Mutating a minibinder against a bacterial DUF2171 domain-containing protein

The target is a bacterial DUF2171 domain-containing protein, of which this sequence may be a single domain: MSDVSKVREHMDVISSDHKSVGKVDHLDGAKIKLTRQSSPDGEHHHFIPTTWIGRVDQHVHLNRTGADVTAHWEHEARSAVQSR

The starting design is a minibinder of 94 residues: SSPLDILRAIVRAAERVRSPTAAMLVRFGASGFVFTHARRLSPAERRRVFRVFRRAIRRLRRRARRDPELRRYHRFLAGLFRDALEDVRRAARQ

This is the structural model for those sequences.
Amino acid sequence: MSDVSKVREHMDVISSDHKSVGKVDHLDGAKIKLTRQSSPDGEHHHFIPTTWIGRVDQHVHLNRTGADVTAHWEHEARSAVQSR
Amino acid sequence: SSPLDILRAIVRAAERVRSPTAAMLVRFGASGFVFTHARRLSPAERRRVFRVFRRAIRRLRRRARRDPELRRYHRFLAGLFRDALEDVRRAARQ
């Protein structure tokens, strides 16, 4: 189970291998929207599914490694605009 | 390697970032550094760590002003190191 109800804006999001992935902007349905500042382009949000939450205390702890997160997370806007 | 050697290597990597993948690897290095070392630094080591972070942040912010092509990465990395610096400060108060 995840502690989705405990997720709050500005919480750090930490991978299973103890890497900072970003900070919570807000919950968007079954996804956590990360802040734009969590992305190295500074302009776009990334989303991660709430099923990746392992536990929540003062941080959101994921059940995925940092590498898995960045390889598989969803990129906002670009997918909404792209014809490819 | 000492905590300072590790941190200096992370800073050198940050200065060479030219891609999102490289930027995220630096992010992971910095967060791993804080996780592994922040609560174990001596007062002298902590002061040196602060100095290394502050210098790195100033250099990255200057680069962001002077290099439009890599500005987004330099801004991201400067913010990252500021957050890491604050995490080290917070760990010291415990």

All structures and binding outcomes described here are computational predictions, and none comes from an assay.

The first variant carries D87→F, in the binder's fourth helix, where the aspartate makes no lasting contact with the target. Against the target, D87→F makes for a worse binder in the prediction. The phenylalanine finds no steady partner either, so the contacts do not explain the loss. Trading a charge for an aromatic ring may be unfavorable to the binder's own structure. The starting design remains the running best.

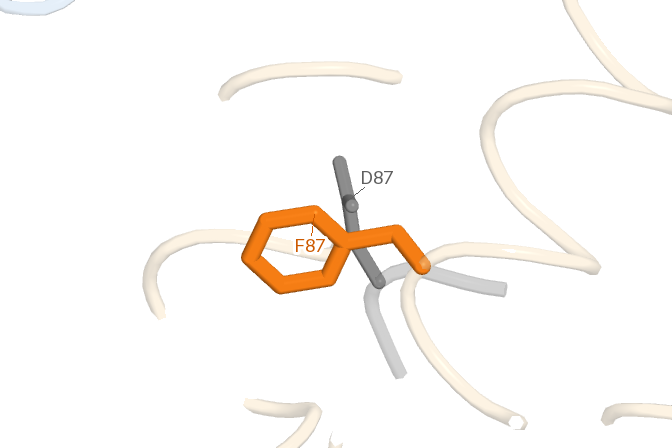
D87→F has no target residue near enough to be drawn; in the close-ups, old side chains are gray, new ones orange and target residues blue. The close-ups each come from a single predicted structure, whose polar contacts are dashed; the text counts only contacts that most of the models share.

The next variant combines R27→W, F28→G and Y73→I. In the binder's second helix, R27 hydrogen-bonds to the backbone of target S20, and F28 rests against target K19, G66 and T70; in the fourth, Y73 touches target P40. Predicted affinity following these mutations turns out far lower. No reliable bound arrangement emerges. Glycine removes a broad nonpolar surface and tends to weaken helices, while tryptophan brings bulk to a polar contact, but the blame cannot be divided among the three.

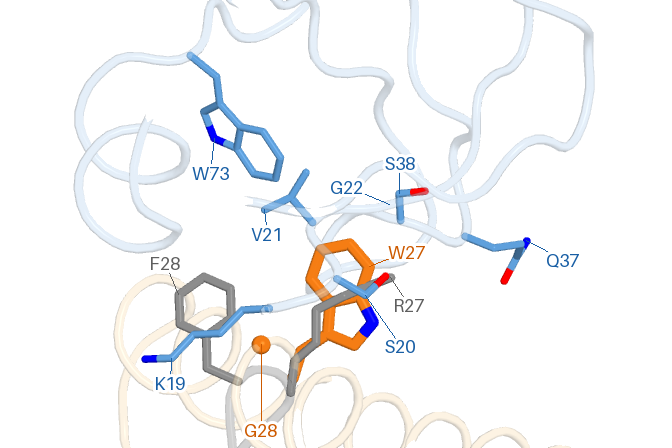
R27→W and F28→G are shown with target K19, S20, V21, Q37, S38 and W73.

R27→K, R72→H and F76→L come next, altering the binder's hydrogen bond to target S20, its contact with D41, and the ring that lies against target S39 and P40. After these mutations, the binder is expected to hold on to the target far more loosely than the running best does. Its position on the target becomes uncertain. Each substitution looks mild, yet lysine lacks arginine's spread of hydrogen-bond donors, histidine is shorter and mostly neutral, and leucine has no flat face. Any of these differences could matter.

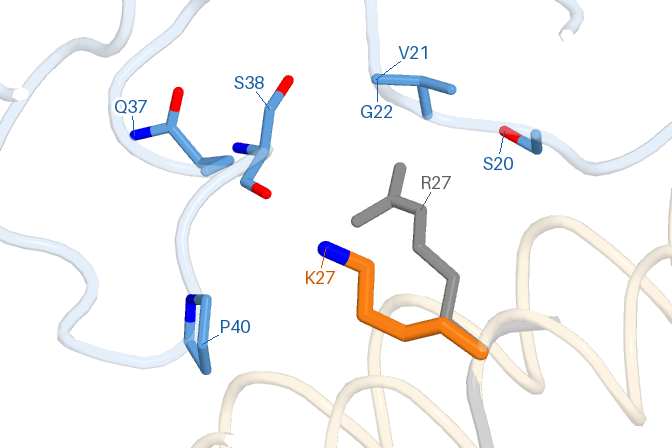
R27→K, with the variant laid onto the earlier design's pose, is shown near target S20, V21, Q37, S38 and P40.

F76→P changes only the binder residue that meets target S39 and P40. Against the target, this variant is predicted to perform far worse than the running best. It has no dependable docking position. Proline both removes the aromatic ring and lacks the backbone NH needed within a helix, so lost packing and a distorted fourth helix are both plausible causes.

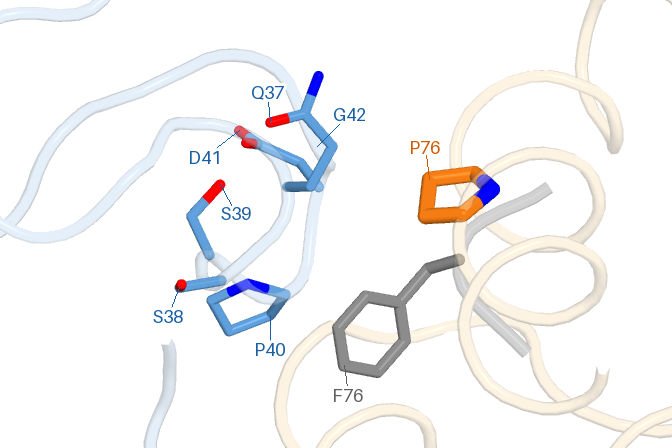
F76→P is shown beside the target stretch from Q37 to G42.

F76→Y places a different side chain against the same target residues, S39 and P40. This mutation is likely an improvement in binding. The tyrosine preserves both contacts, also touches target S38, and hydrogen-bonds to that residue's backbone. The gain probably comes from keeping the ring while offering a hydroxyl to an exposed backbone group. The variant becomes the running best, carrying Y76 forward.

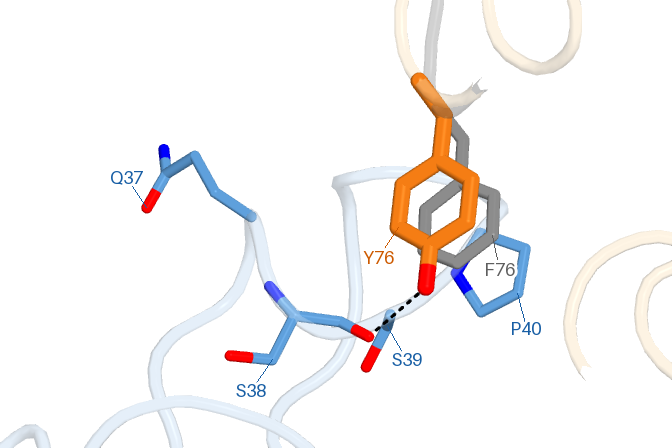
F76→Y is shown with target Q37, S38, S39 and P40.

D87→F is now tried alongside Y76, with the binder's D87 still making no steady contact with the target. In this setting, the mutation makes for a far worse predicted binder. The complex can no longer be modelled with confidence. No lost contact accounts for this, but the same mutation has now done harm in two backgrounds, which suggests an indirect effect through the binder's fold or surface charge.

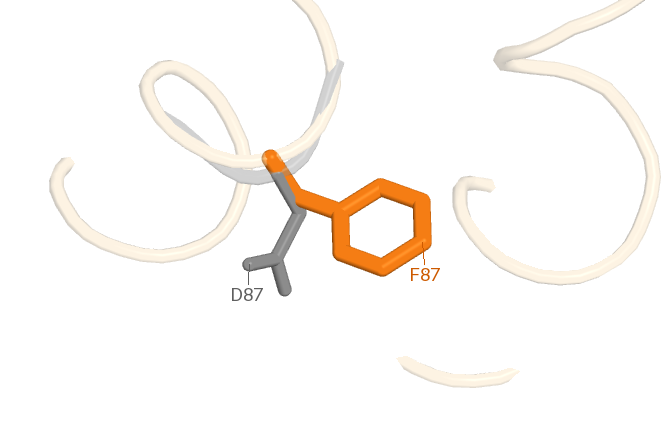
D87→F, with the variant laid onto the earlier design's pose, has no target residue close enough to be drawn.

Another variant pairs E86→R with D87→F, replacing neighboring acidic residues of the binder's fourth helix, neither in regular contact with the target. Computed affinity following the pair turns out far lower. Again no trustworthy complex results. D87→F alone already produces such a loss, so all that can be said of E86→R is that it offers no rescue.

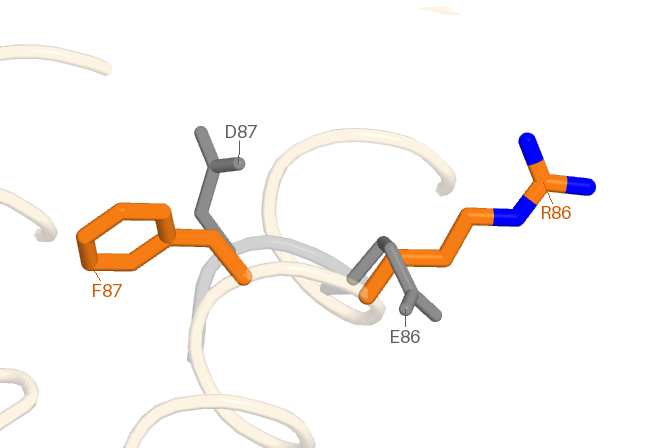
E86→R and D87→F are shown, with no target residue within drawing range.

R27→N and Y76→F are made together. In the running best, the binder's R27 touches target S20 and V21 and hydrogen-bonds to S20, including its backbone, while Y76 bonds to the backbone of target S38 and lies along S38, S39 and P40. After these mutations, the binder is predicted to hold on to the target more tightly than the running best does. N27 retains only the backbone bond to S20, and F76 keeps the packing without the hydroxyl's bond.

This variant differs from the starting design only by R27→N, so its advantage over that design belongs to the asparagine. A short amide may make the same bond with less loss of freedom than a long, flexible arginine. The variant becomes the running best, with N27 and F76.

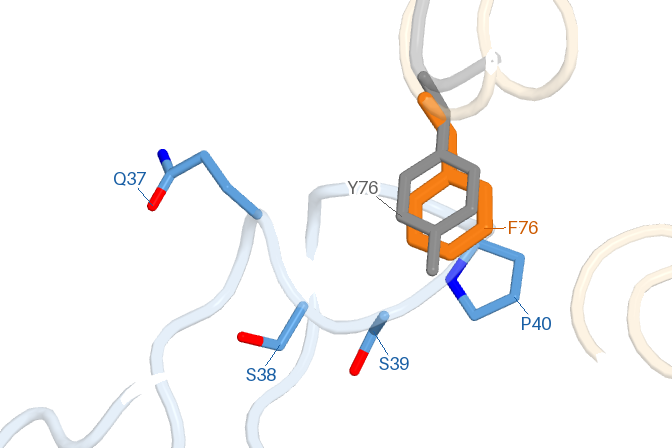
Y76→F is shown with target Q37, S38, S39 and P40.

The following variant carries F28→I and R72→H. The binder's F28 bridges target K19, G66 and T70, and its R72 sits against target D41. Against the target, the variant performs far worse than the running best in the calculation. No well-defined binding mode remains. Isoleucine is hydrophobic, but its short, branched shape may not span the surface that the ring covers. The histidine could also contribute, since neither change is tested alone.

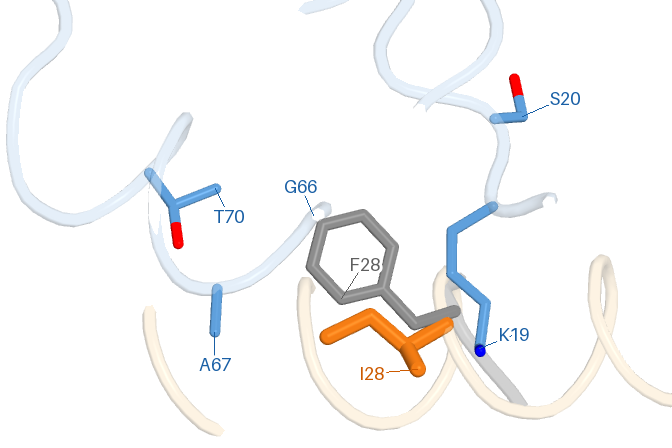
F28→I, with the variant laid onto the earlier design's pose, is shown among target K19, S20, G66, A67 and T70.

M24→Y and F35→L both fall in the binder's second helix, where M24 nestles among target P40, T70 and W73, and F35 meets target H18. The pair is likely a large setback for binding. The prediction cannot settle where the binder sits. A rigid tyrosine may not fit where a flexible methionine adapts to its neighbors, and leucine gives up the aromatic face presented to H18; either could be responsible.

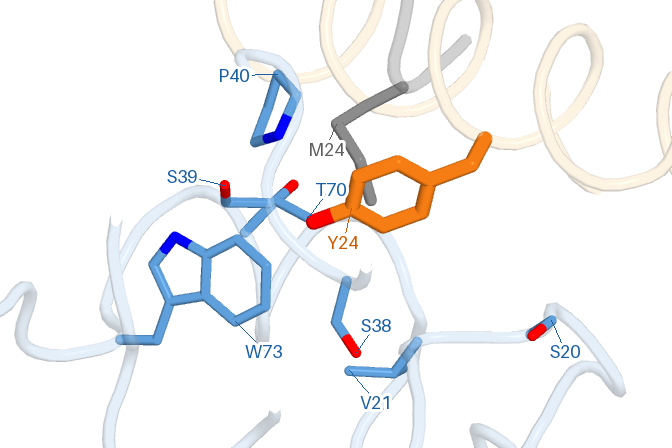
M24→Y is shown with target S20, V21, S38, S39, P40, T70 and W73.

N27→H and D83→Q alter polar contacts. The binder's N27 bonds to the backbone of target S20, and in the running best its D83 forms a salt bridge with target K23. Against the target, these mutations make for a far worse binder, as modelled. The binder is left without a convincing placement. Glutamine cannot supply the charge for the salt bridge, and histidine presents its hydrogen-bonding atoms in a different geometry from asparagine. Their separate costs are unknown.

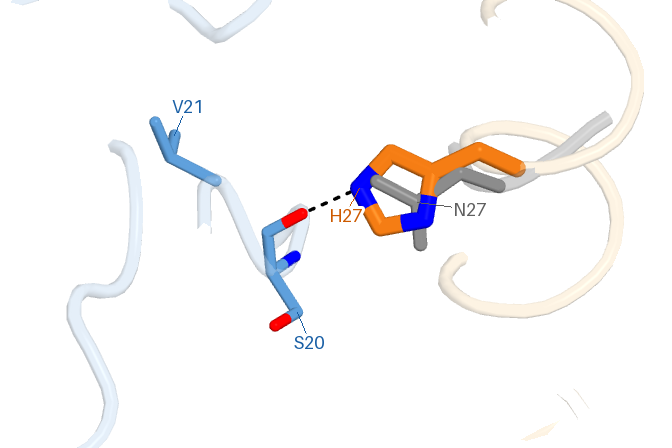
N27→H is shown beside target S20 and V21.

A23→F enlarges a small residue of the binder's second helix that touches target P40. Predicted affinity following A23→F turns out far lower. No credible bound structure is obtained. As the only mutation, it carries the whole effect, and crowding is the likely reason: alanine lets the helix approach P40 closely, whereas a phenyl ring would hold the surfaces apart.

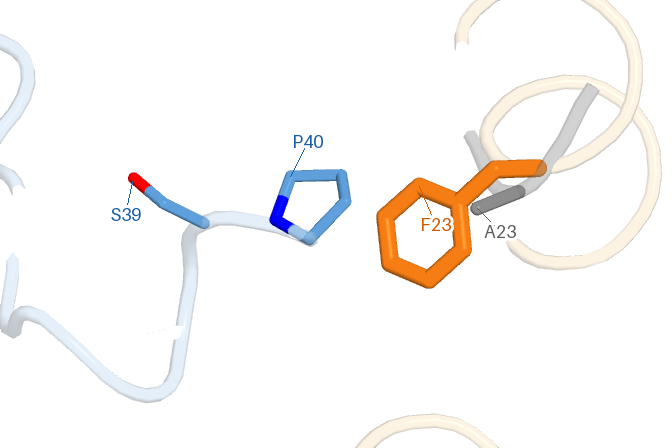
A23→F, with the variant laid onto the earlier design's pose, is shown next to target S39 and P40.

F28→Y, S31→D and F76→Y are then combined. The binder's F28 contacts target K19, G66 and T70; S31 lies against K19 and S20 and bonds to the S20 backbone; and F76 covers S38, S39 and P40. After these mutations, the binder is expected to hold on far more loosely than the running best does. Its bound orientation is unresolved. Y76 helped earlier, albeit alongside R27, so suspicion falls more on the other changes. Aspartate cannot donate a hydrogen bond as serine can, and the hydroxyl of Y28 may lack room.

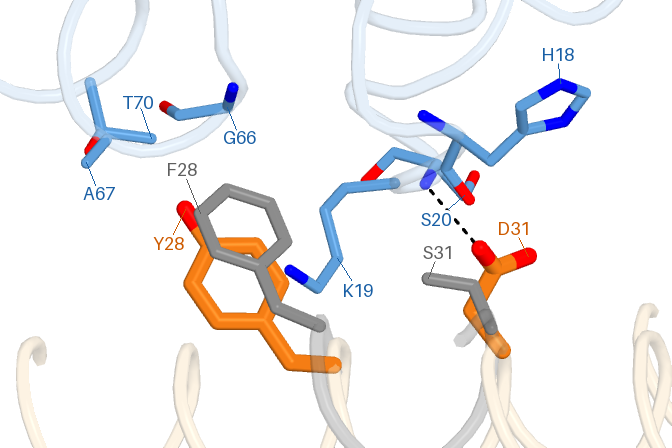
F28→Y and S31→D are shown with target H18, K19, S20, G66, A67 and T70.

R72→G and D83→Y replace charged residues of the binder's fourth helix, which meet target D41 and K23 respectively. Against the target, this variant is computed to perform far worse than the running best. The two proteins adopt no reliable arrangement. Tyrosine cannot maintain the salt bridge, while glycine removes the side chain facing D41 and may loosen the helix. Both variants that replace D83 fare badly, though each has a second mutation.

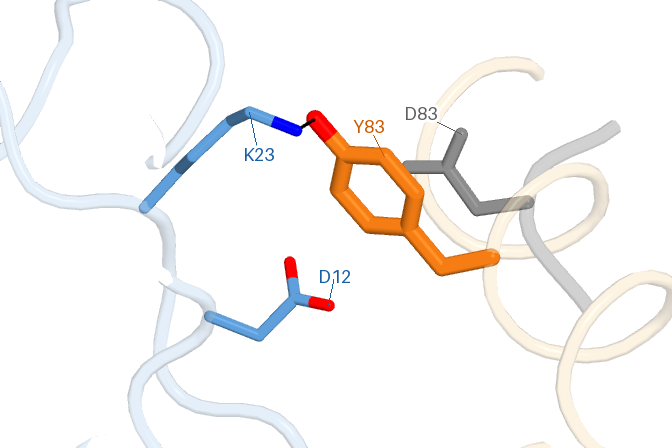
D83→Y is shown with target D12 and K23.

The next combination is F28→Y, R72→K and F76→V, at binder positions that face the target's K19, G66 and T70 patch, its D41, and its S38 to P40 stretch, respectively. Together they are likely a large setback for binding. The modelled docking is again too uncertain to interpret. Lysine preserves the charge at 72, but valine is much smaller than the ring it replaces and less suited to a helix. F28→Y also remains a suspect, without being isolated.

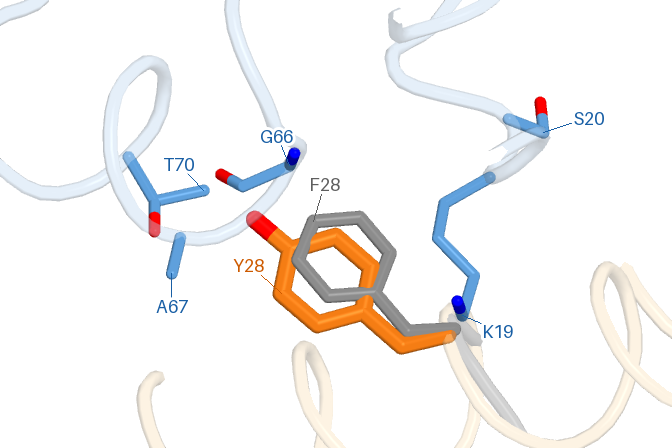
F28→Y, with the variant laid onto the earlier design's pose, is shown among target K19, S20, G66, A67 and T70.

R39→G and A91→R change residues in the binder's second and fourth helices that have no persistent contact with the target. The pair makes for an essentially unchanged binder in the prediction. Neither new residue engages the target, and the net charge is preserved, which may explain the tolerance. The running best stays as it is, without these mutations.

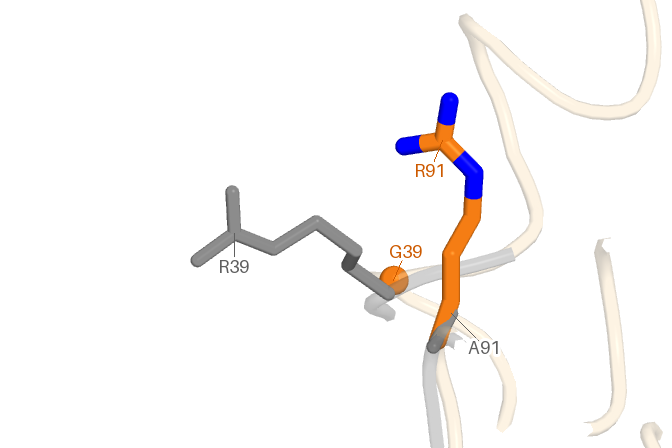
R39→G and A91→R are shown, with no target residue near enough to appear.

F28→M, S31→M and F76→Q replace the binder's ring against target K19, G66 and T70, its serine bonded to the S20 backbone, and its ring along S38 to P40. Computed affinity following these mutations turns out far lower. No clear binding geometry survives. Both rings give way to flexible chains, and a small hydrogen-bonding residue becomes a larger nonpolar one, so several causes are possible.

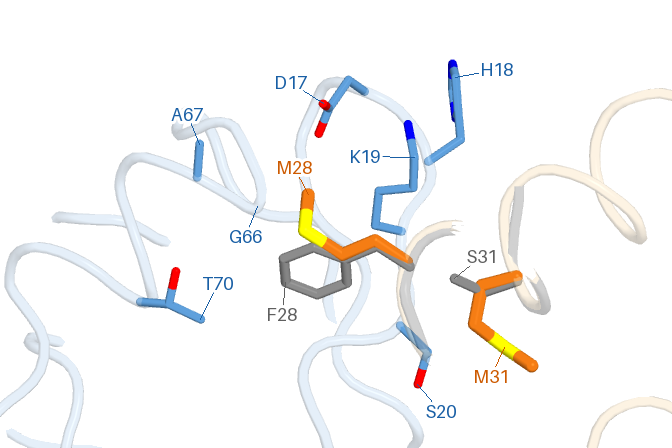
F28→M and S31→M, with the variant laid onto the earlier design's pose, are shown near target H18, K19, S20, G66 and T70.

P20→A, F35→Y and R72→P alter the binder residues touching target P40, H18 and D41, respectively. After these mutations, the binder is predicted to hold on to the target more tightly than the running best does. A20 still touches P40, P72 still touches D41, and Y35 adds a hydrogen bond to H18 while continuing to rest against it. That bond is an appealing explanation, but the other changes may help position the helices, and none is tested alone.

The contact with D41 evidently needs no positive charge here. Proline may be accommodated at 72, unlike 76, because it lies nearer the start of the helix, where a missing backbone NH costs less. All three mutations are kept.

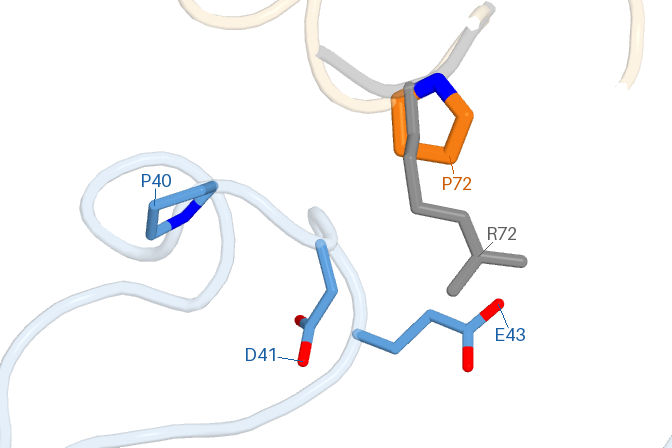
R72→P is shown with target P40, D41 and E43.

This last variant is the best overall, with a confidently modelled interface and far better predicted binding than the starting design. It carries P20→A, R27→N, F35→Y and R72→P.

Its sequence is: SSPLDILRAIVRAAERVRSATAAMLVNFGASGFVYTHARRLSPAERRRVFRVFRRAIRRLRRRARRDPELRPYHRFLAGLFRDALEDVRRAARQ

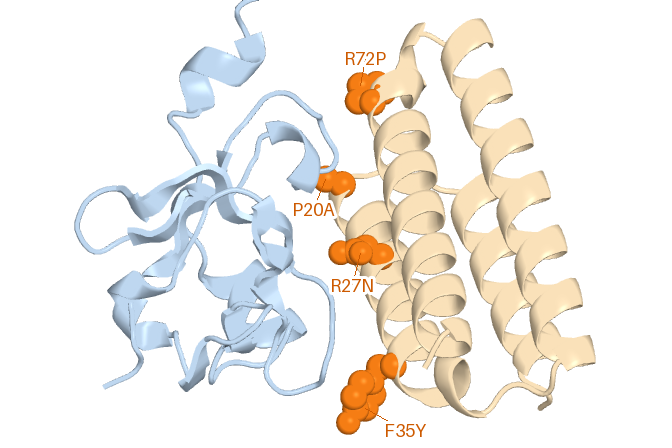
The final complex shows the target in pale blue, the binder in pale orange, and the side chains that differ from the start as orange spheres.

The predictions favor a binder whose second and fourth helices surround the target's P40. Binder position 23 should stay small, with A20, M24 and Y73 completing the enclosure and M24 also reaching target T70 and W73. Position 76 favors an aromatic ring, phenylalanine or tyrosine, along target S38 to P40. Phenylalanine at 28 covers target K19, G66 and T70, and every replacement there fares poorly, though always in company with other mutations.

The favored polar contacts are compact N27 and S31 bonding to the backbone of target S20, Y35 bonding to H18, and acidic D83 pairing with K23, while proline serves at 72 beside D41. The clearest things to avoid are bulk at 23, proline at 76 and phenylalanine at 87, the last a reminder that a residue can affect predicted binding without touching the target.